# Sequence edits to a nanobody against a PadR N-terminal domain

The target was the N-terminal domain of a PadR-type transcription regulator, a family of DNA-binding proteins.

Target sequence: MKESQLLKGVLEGCVLEIISKKAIYGYELIQSLKEMGFDKIVAGTIYPLLQKLEKQGIIYGEMRPSPDGPDRKYFSLSDAGKERLGEFWDQWQELVTKVERIKKEGKEW

The binder was a nanobody, a single antibody domain that contacts its target mainly through three loops, CDR1 to CDR3. Residues were numbered sequentially along each chain shown, not by an antibody scheme.

Starting binder sequence: QVQLVESGGGLVQAEGSLRLSCLVSGDLFATKSVGWYRQAPGKQREFVARISWFGQALYADSVRGRFTISKDNSKKTLYLQMGSLQPEDTAVYYCRLGADSSYWGQGTQVTVSS

Predicted starting complex, target first:
Amino acid sequence: MKESQLLKGVLEGCVLEIISKKAIYGYELIQSLKEMGFDKIVAGTIYPLLQKLEKQGIIYGEMRPSPDGPDRKYFSLSDAGKERLGEFWDQWQELVTKVERIKKEGKEW
Amino acid sequence: QVQLVESGGGLVQAEGSLRLSCLVSGDLFATKSVGWYRQAPGKQREFVARISWFGQALYADSVRGRFTISKDNSKKTLYLQMGSLQPEDTAVYYCRLGADSSYWGQGTQVTVSS
Repeated sequence: MKESQLLKGVLEGCVLEIISKKAIYGYELIQSLKEMGFDKIVAGTIYPLLQKLEKQGIIYGEMRPSPDGPDRKYFSLSDAGKERLGEFWDQWQELVTKVERIKKEGKEW
Repeated sequence: QVQLVESGGGLVQAEGSLRLSCLVSGDLFATKSVGWYRQAPGKQREFVARISWFGQALYADSVRGRFTISKDNSKKTLYLQMGSLQPEDTAVYYCRLGADSSYWGQGTQVTVSS
């Protein structure tokens, strides 16, 4: 399994976590992900995800002045987005616990 | 079995404060997120605040800056400190353990008079 396939299920949660800390526009979000070690993340992955989340009402966008150029669309979590992020962290903890349990308790079968 | 018991509700005047508590039985309190929801008459139940198992708190926009969620793992108790209360905060407040869980409390009534 390639790293990108393993990350597919968790990328949304990571994006929501970064947005939860402050309002952020798409390029800044991509840079934040790269700084956390997701160095293969590209705009072609992130922008469709942001569009989907906005359509679902999980995040909302707002045009704001940018210090470095034209106005940019900044994203923030909606109340539904905050709930989705909480659900993600619970689901993540459960998954990690189950996977680590198999690793520790698994034997040759 | 997991049981959640809310307390601390009551009648308070606008701009007043209340502190809600939720006592959680069982072993899951420290390992799952816990949160508060509320339901006003004729409205759907809505998110108020949630604190993750690792201590991250998130608040509905309508209560951010006025409410503070906290928990004490040793006492298995979730708290909601509510300040600057307004009549729009009138609702039954419910404690919830986990996501998409059947673990809900019975609710406690908060009534804010003008």

The site was largely helical and rich in acid. Target residues E17, D79, E83, E87, D90 and E94 supplied negative charge, K21 and K82 positive charge, and L85, W89 and W92 nonpolar surface. In the starting model, binder K32 and R50 formed salt bridges with E94 and D90, F54 lay against W89, and L58 covered K82 and L85. Framework residues Y37 and F47 rested on E83.

All structures and binding effects described here are computed estimates, and experiments would be needed to confirm them. Each variant was compared with the template, the best design so far, which was replaced only when a variant was predicted to bind more strongly.

## K32N and G98S

The variant carrying K32N in CDR1 and G98S in CDR3 had much weaker predicted binding, and the template was kept. K32 had paired with target E94, while G98 only grazed D90. The model gave no reliable placement for the variant. Asparagine has no charge to offer E94, a plausible part of the loss, but the two edits were not separated.

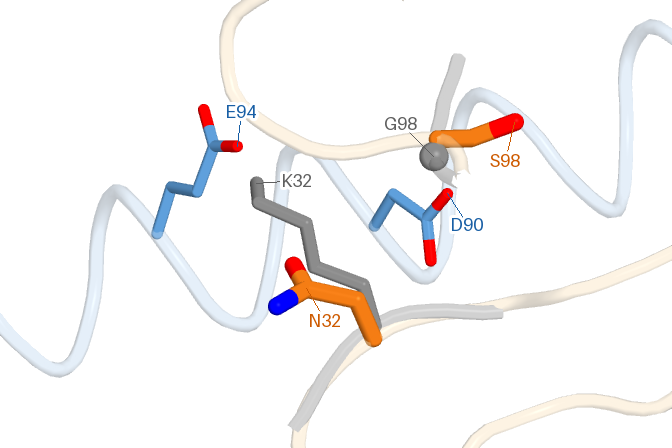
K32N and G98S laid onto the earlier design's pose, with the old side chains in gray, the new ones in orange and target residues D90 and E94 in blue. Only one of the repeated predictions is pictured each time, with dashes for its possible hydrogen bonds; the description keeps to bonds found in a majority of the models.

## S33A and G98Y

Combining S33A in CDR1 with G98Y in CDR3 made predicted binding much weaker, so the template did not change. S33 had bonded to target D90 through both its backbone and its side chain. Alanine cannot make the side-chain hydrogen bond, and tyrosine is far bulkier than glycine; either may have contributed. No trustworthy pose remained to show which.

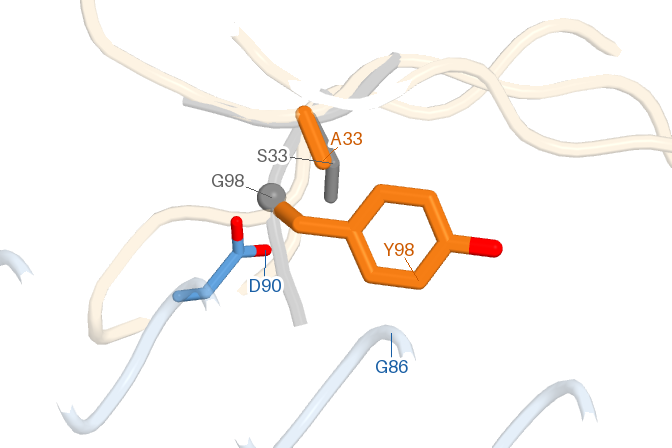
S33A and G98Y laid onto the earlier design's pose, with target residues G86 and D90.

## F54L and Y59F

With F54L and Y59F, both in CDR2, predicted binding was much weaker and the template stood. F54 had lain against target W89, and Y59 had bonded to K82 through its backbone. Leucine lacks the aromatic ring that faced W89, which may have mattered. The binding pose was uncertain, and the pair left the responsible edit open.

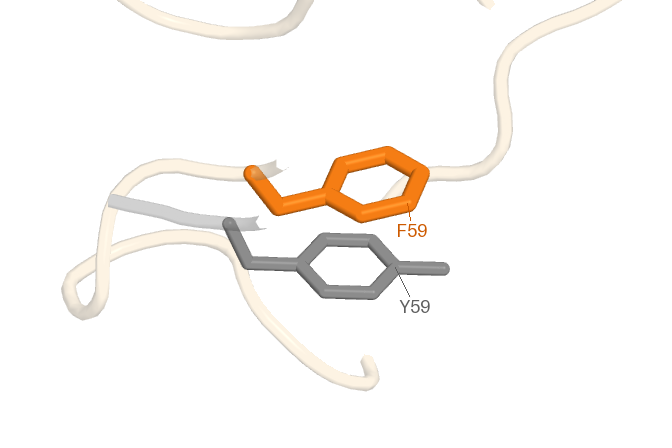
Y59F, with no target residue close enough to be drawn.

## Q56M and L58R

The CDR2 pair Q56M and L58R was also predicted to bind much more weakly, and was not carried forward. Q56 had hydrogen-bonded to target E17, and L58 had covered K82 and L85. Methionine's side chain cannot replace that hydrogen bond, and arginine brings positive charge near K82. Both changes look unfavorable, though the model could not place the variant dependably.

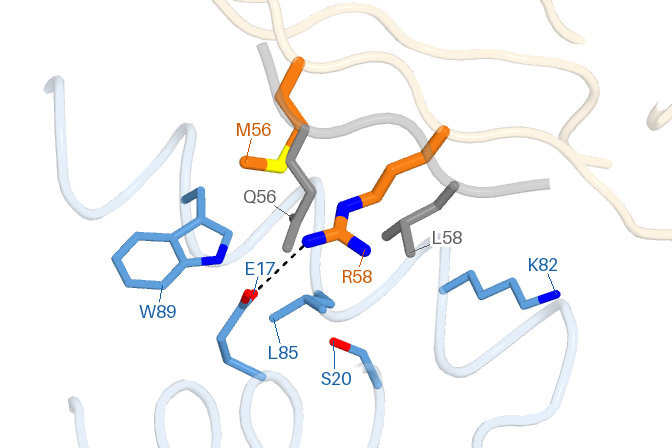
L58R and Q56M, with target residues E17, S20, K82, L85 and W89.

## F54V and Q56L

Predicted binding was much weaker with F54V and Q56L in CDR2, leaving the template in place. Valine is smaller than phenylalanine and has no ring to set against target W89, while leucine cannot hydrogen-bond to E17 through its side chain. Either loss could have counted, and the lack of a dependable pose prevented a finer reading.

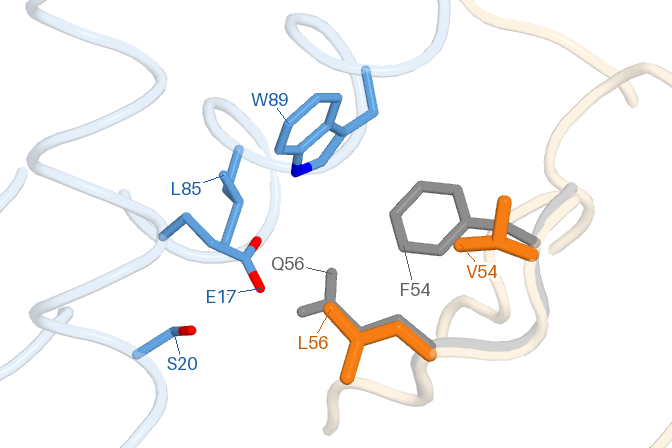
Q56L and F54V, with target residues E17, S20, L85 and W89.

## W53H and A99H

The variant with W53H in CDR2 and A99H in CDR3 had much weaker predicted binding, and the template was retained. W53 had hydrogen-bonded to the backbone of target W89 and lain against Q93. A99 had touched E87 and bonded to D90 through its backbone. Histidine is much larger than alanine and may have crowded that contact, but its partner edit clouds the inference.

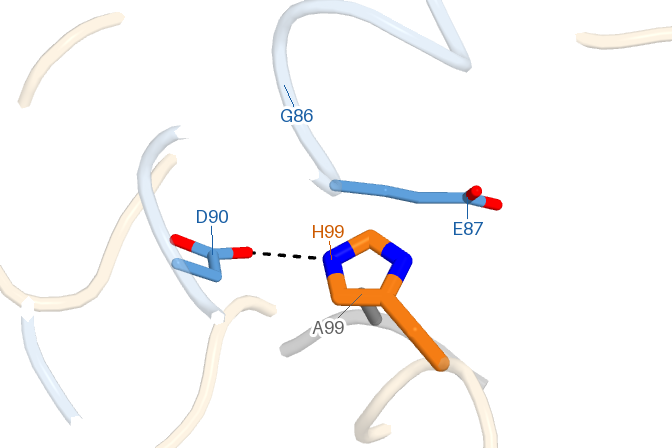
A99H, with target residues G86, E87 and D90.

## F54V and A99Y

Joining F54V in CDR2 to A99Y in CDR3 gave much weaker predicted binding, and the template was unchanged. The first edit removed the ring facing target W89; the second put a large side chain where small A99 had sat beside E87. Lost aromatic surface and added bulk are both possible causes, and the model found no convincing arrangement that would distinguish them.

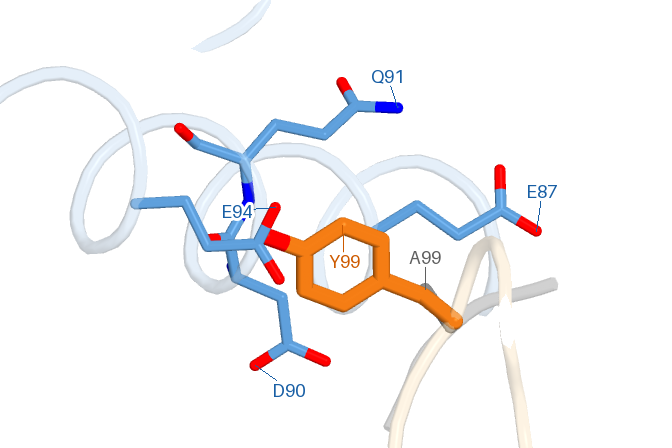
A99Y laid onto the earlier design's pose, with target residues E87, D90, Q91 and E94.

## Q56R and A57I

Q56R and A57I, neighbors in CDR2, together made predicted binding much weaker, and the template was kept. Arginine's positive charge might have been expected to suit target E17, the former partner of Q56. A57 had made no steady target contact. The contacts therefore do not explain the result, and the variant's pose was too uncertain to help.

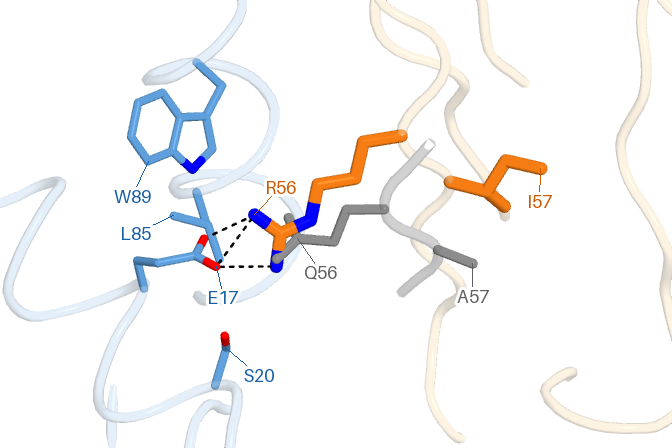
Q56R and A57I, with target residues E17, S20, L85 and W89.

## S33T and F54L

The pairing of S33T in CDR1 with F54L in CDR2 was predicted to bind much more weakly, so the template remained. Threonine keeps the hydroxyl of S33, which had bonded to target D90, but adds bulk. Leucine removes the ring that had met W89. The cost could have come from either edit, and no firm pose was available to decide.

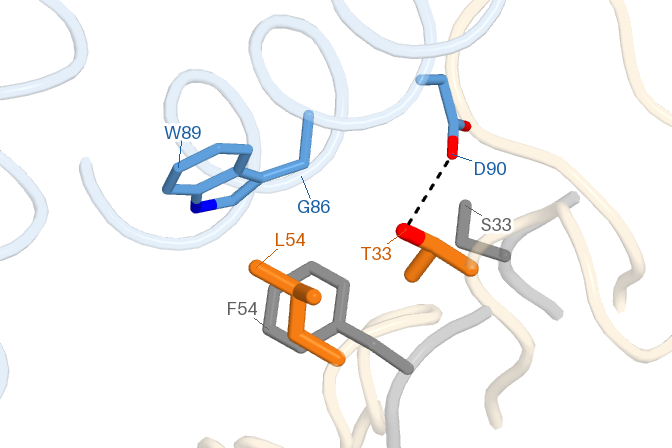
S33T and F54L, with target residues G86, W89 and D90.

## F54W and Y59I

F54W and Y59I in CDR2 led to much weaker predicted binding, and the template was not replaced. Tryptophan is aromatic like F54 but larger, so a ring alone was not enough to preserve the contact with target W89 in this pair. Excess size is one possible reason. Y59I changed a residue that had reached K82 through its backbone, and its share is unknown.

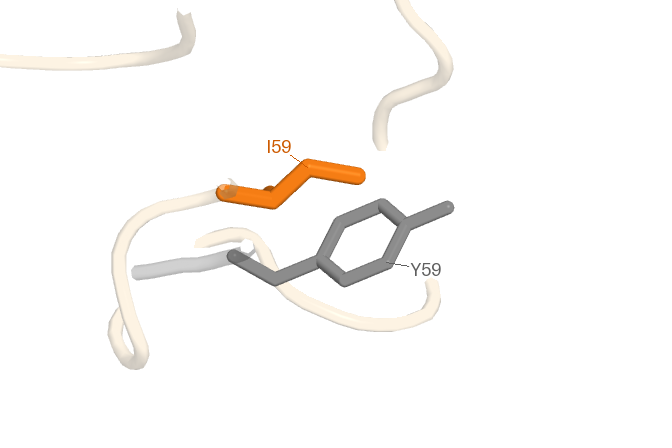
Y59I, with no target residue close enough to be drawn.

## K32H

K32H, a single edit in CDR1, made predicted binding weaker, and the template was kept. The salt bridge from K32 to target E94 gave way to slight contact with D90 and E94. Histidine is shorter than lysine and often uncharged at neutral pH, which probably made it a poorer partner for this acidic patch.

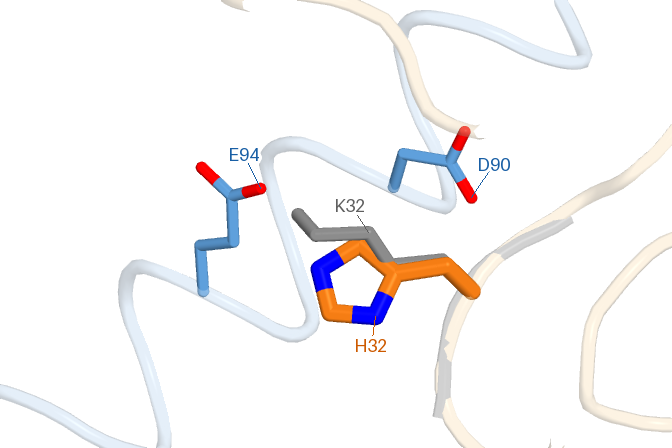
K32H, with target residues D90 and E94.

## Q56I and L58N

With Q56I and L58N in CDR2, predicted binding was much weaker and the template stayed as it was. Isoleucine's side chain cannot hydrogen-bond to target E17, and asparagine offers less nonpolar surface than L58 had presented to K82 and L85. Both losses are plausible contributors, but the model did not settle on a pose and the edits came together.

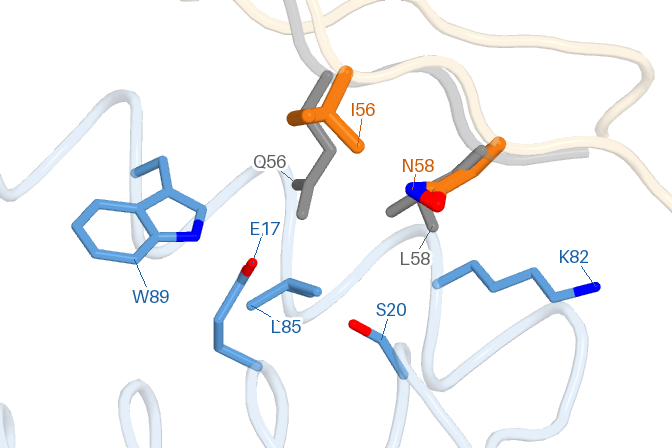
L58N and Q56I, with target residues E17, S20, K82, L85 and W89.

## V34G

V34G in CDR1 gave weaker predicted binding, and the template was retained. Neither V34 nor its replacement made steady contact with the target, but framework residue F47 lost its contact with target E83. Glycine is smaller and more flexible, so the edit may have acted indirectly by loosening the binder's own structure.

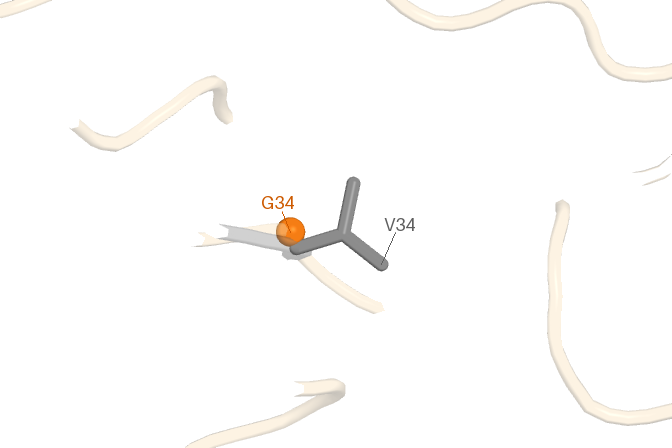
V34G, with no target residue close enough to be drawn.

## Q56H and Y59V

The CDR2 pair Q56H and Y59V gave stronger predicted binding and became the new template. H56 kept the hydrogen bond to target E17, and V59 kept the backbone bond to K82. Both recorded contacts were thus preserved, not improved, and they do not explain the gain. Nor can the credit be assigned to one edit.

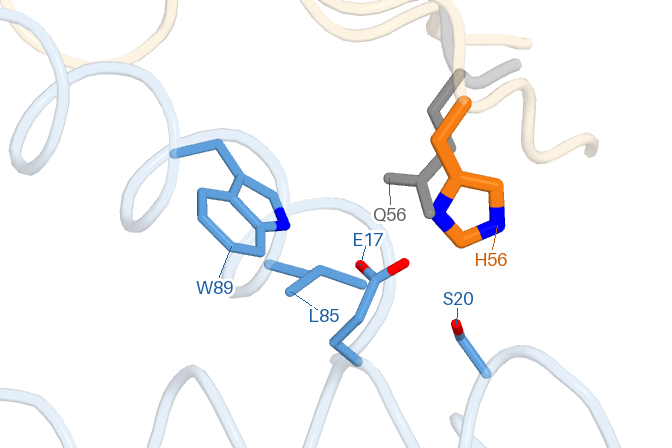
Q56H, with target residues E17, S20, L85 and W89.

## F54K

F54K alone in CDR2 made predicted binding much weaker, and the template carrying H56 and V59 was kept. F54 had rested against target W89. Lysine replaces its aromatic surface with a flexible, charged chain, probably a poor exchange beside that tryptophan. The model no longer gave a reliable placement.

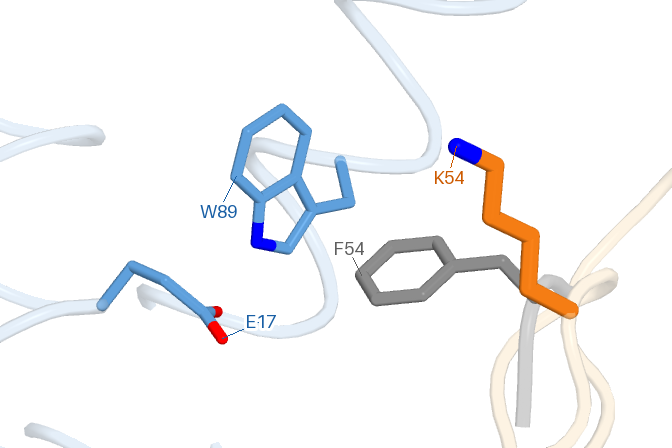
F54K, with target residues E17 and W89.

## W53Y

W53Y in CDR2 made predicted binding stronger, and this variant became the template. W53 had touched target W89 and Q93 and hydrogen-bonded to the backbone of W89. Y53 kept both packing contacts but exchanged that bond for one to Q93. Tyrosine's combination of ring and hydroxyl appears to suit this mixed surface.

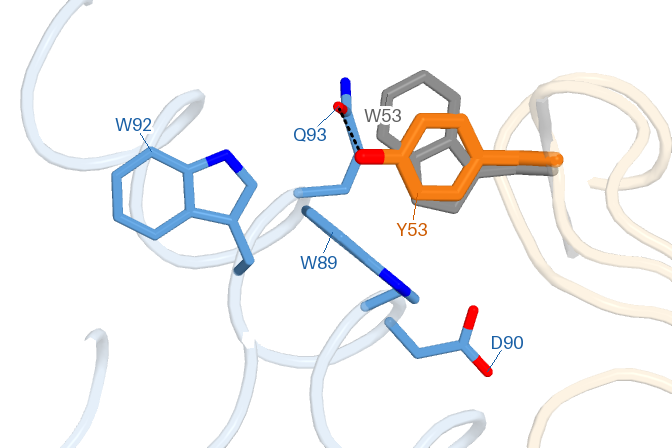
W53Y, with target residues W89, D90, W92 and Q93.

## L58Y

L58Y in CDR2 gave weaker predicted binding, leaving the template unchanged. L58 had lain against target S20 and K82; Y58 kept those contacts, added L85 and hydrogen-bonded to E17. The larger contact set does not explain the loss. Elsewhere, binder D100 came close to target E87, and repulsion between these negative charges may have been part of the cost.

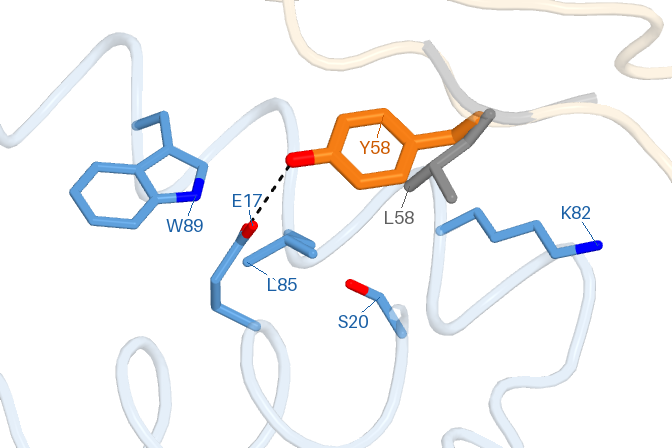
L58Y, with target residues E17, S20, K82, L85 and W89.

## S52L and A57P

The variant with S52L and A57P in CDR2 had stronger predicted binding and was carried forward as the template. Neither original residue had touched the target steadily. L52 now lay against target W89, while P57 still made no steady contact. Unchanged L58 gained L85 and lost S20. Added nonpolar surface at L52 is a reasonable explanation, but a contribution from P57 cannot be excluded.

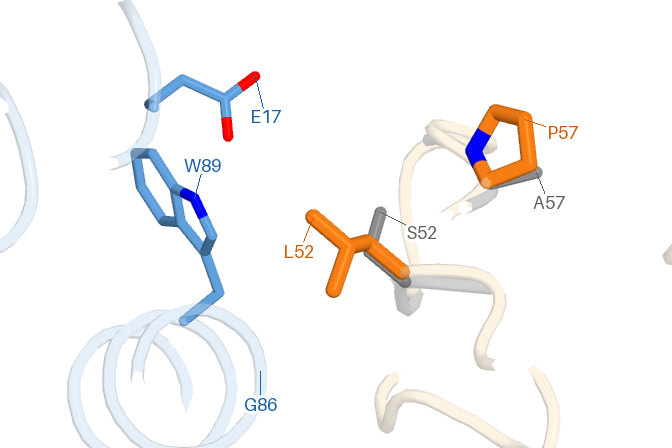
S52L and A57P, with target residues E17, G86 and W89.

## L58W

L58W in CDR2 made predicted binding much weaker, and the template was kept. W58 still lay against target K82 and L85 and added G86, so lost contact cannot be the cause. Tryptophan's greater bulk may have strained the fit, although the contacts do not show this directly.

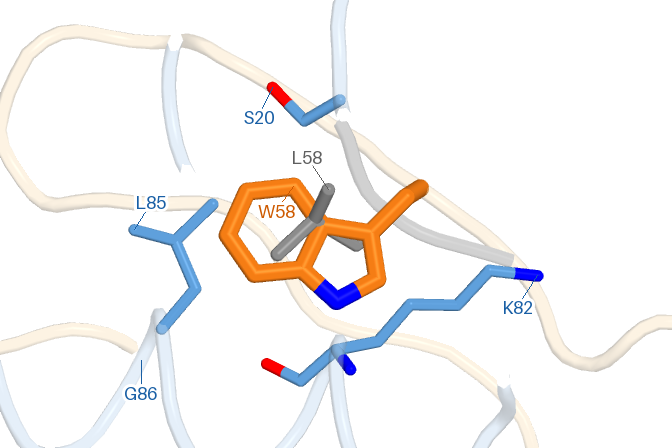
L58W, with target residues S20, K82, L85 and G86.

## Final design

The overall best was the variant that added S52L and A57P to the template already carrying Q56H, Y59V and W53Y. Its predicted binding was much stronger than that of the starting binder, and its interface was modelled with confidence.

Final binder sequence: QVQLVESGGGLVQAEGSLRLSCLVSGDLFATKSVGWYRQAPGKQREFVARILYFGHPLVADSVRGRFTISKDNSKKTLYLQMGSLQPEDTAVYYCRLGADSSYWGQGTQVTVSS

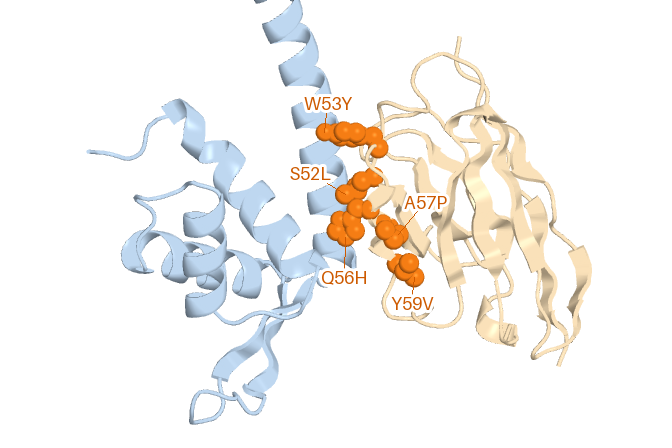
The whole final complex, with the target in pale blue, the binder in pale orange and the side chains that differ from the start as orange spheres.

## What this target wants from a binder

The predictions favor a CDR2 that covers target W89 with nonpolar and aromatic side chains. F54 is the clearest anchor: lysine alone was much worse there, while leucine, valine and tryptophan failed only in pairs. Y53 suits W89 and Q93, and L52 probably adds useful surface on W89.

At position 58, the predictions favor leucine against K82 and L85. Tyrosine and tryptophan each weakened predicted binding despite keeping contacts, so more contact is not automatically better. Arginine and asparagine also did poorly, but alongside other edits. Position 56 favors a side chain that can hydrogen-bond to E17, as glutamine and histidine did, though the arginine pair shows that this ability may not suffice. V59 is acceptable because the bond to K82 comes from the backbone.

In CDR1, the predictions favor positively charged K32 near E94 and, less certainly, S33 beside D90. V34 is worth keeping even without target contact. In CDR3, small A99 fits beside E87 and D90, and larger replacements are best treated with caution, since they were tried only in pairs. The same doubt applies to changing G98. Across the site, the predictions favor matching the acidic patch with positive charge, keeping nonpolar surface on W89, and avoiding bulk where the fit is already close.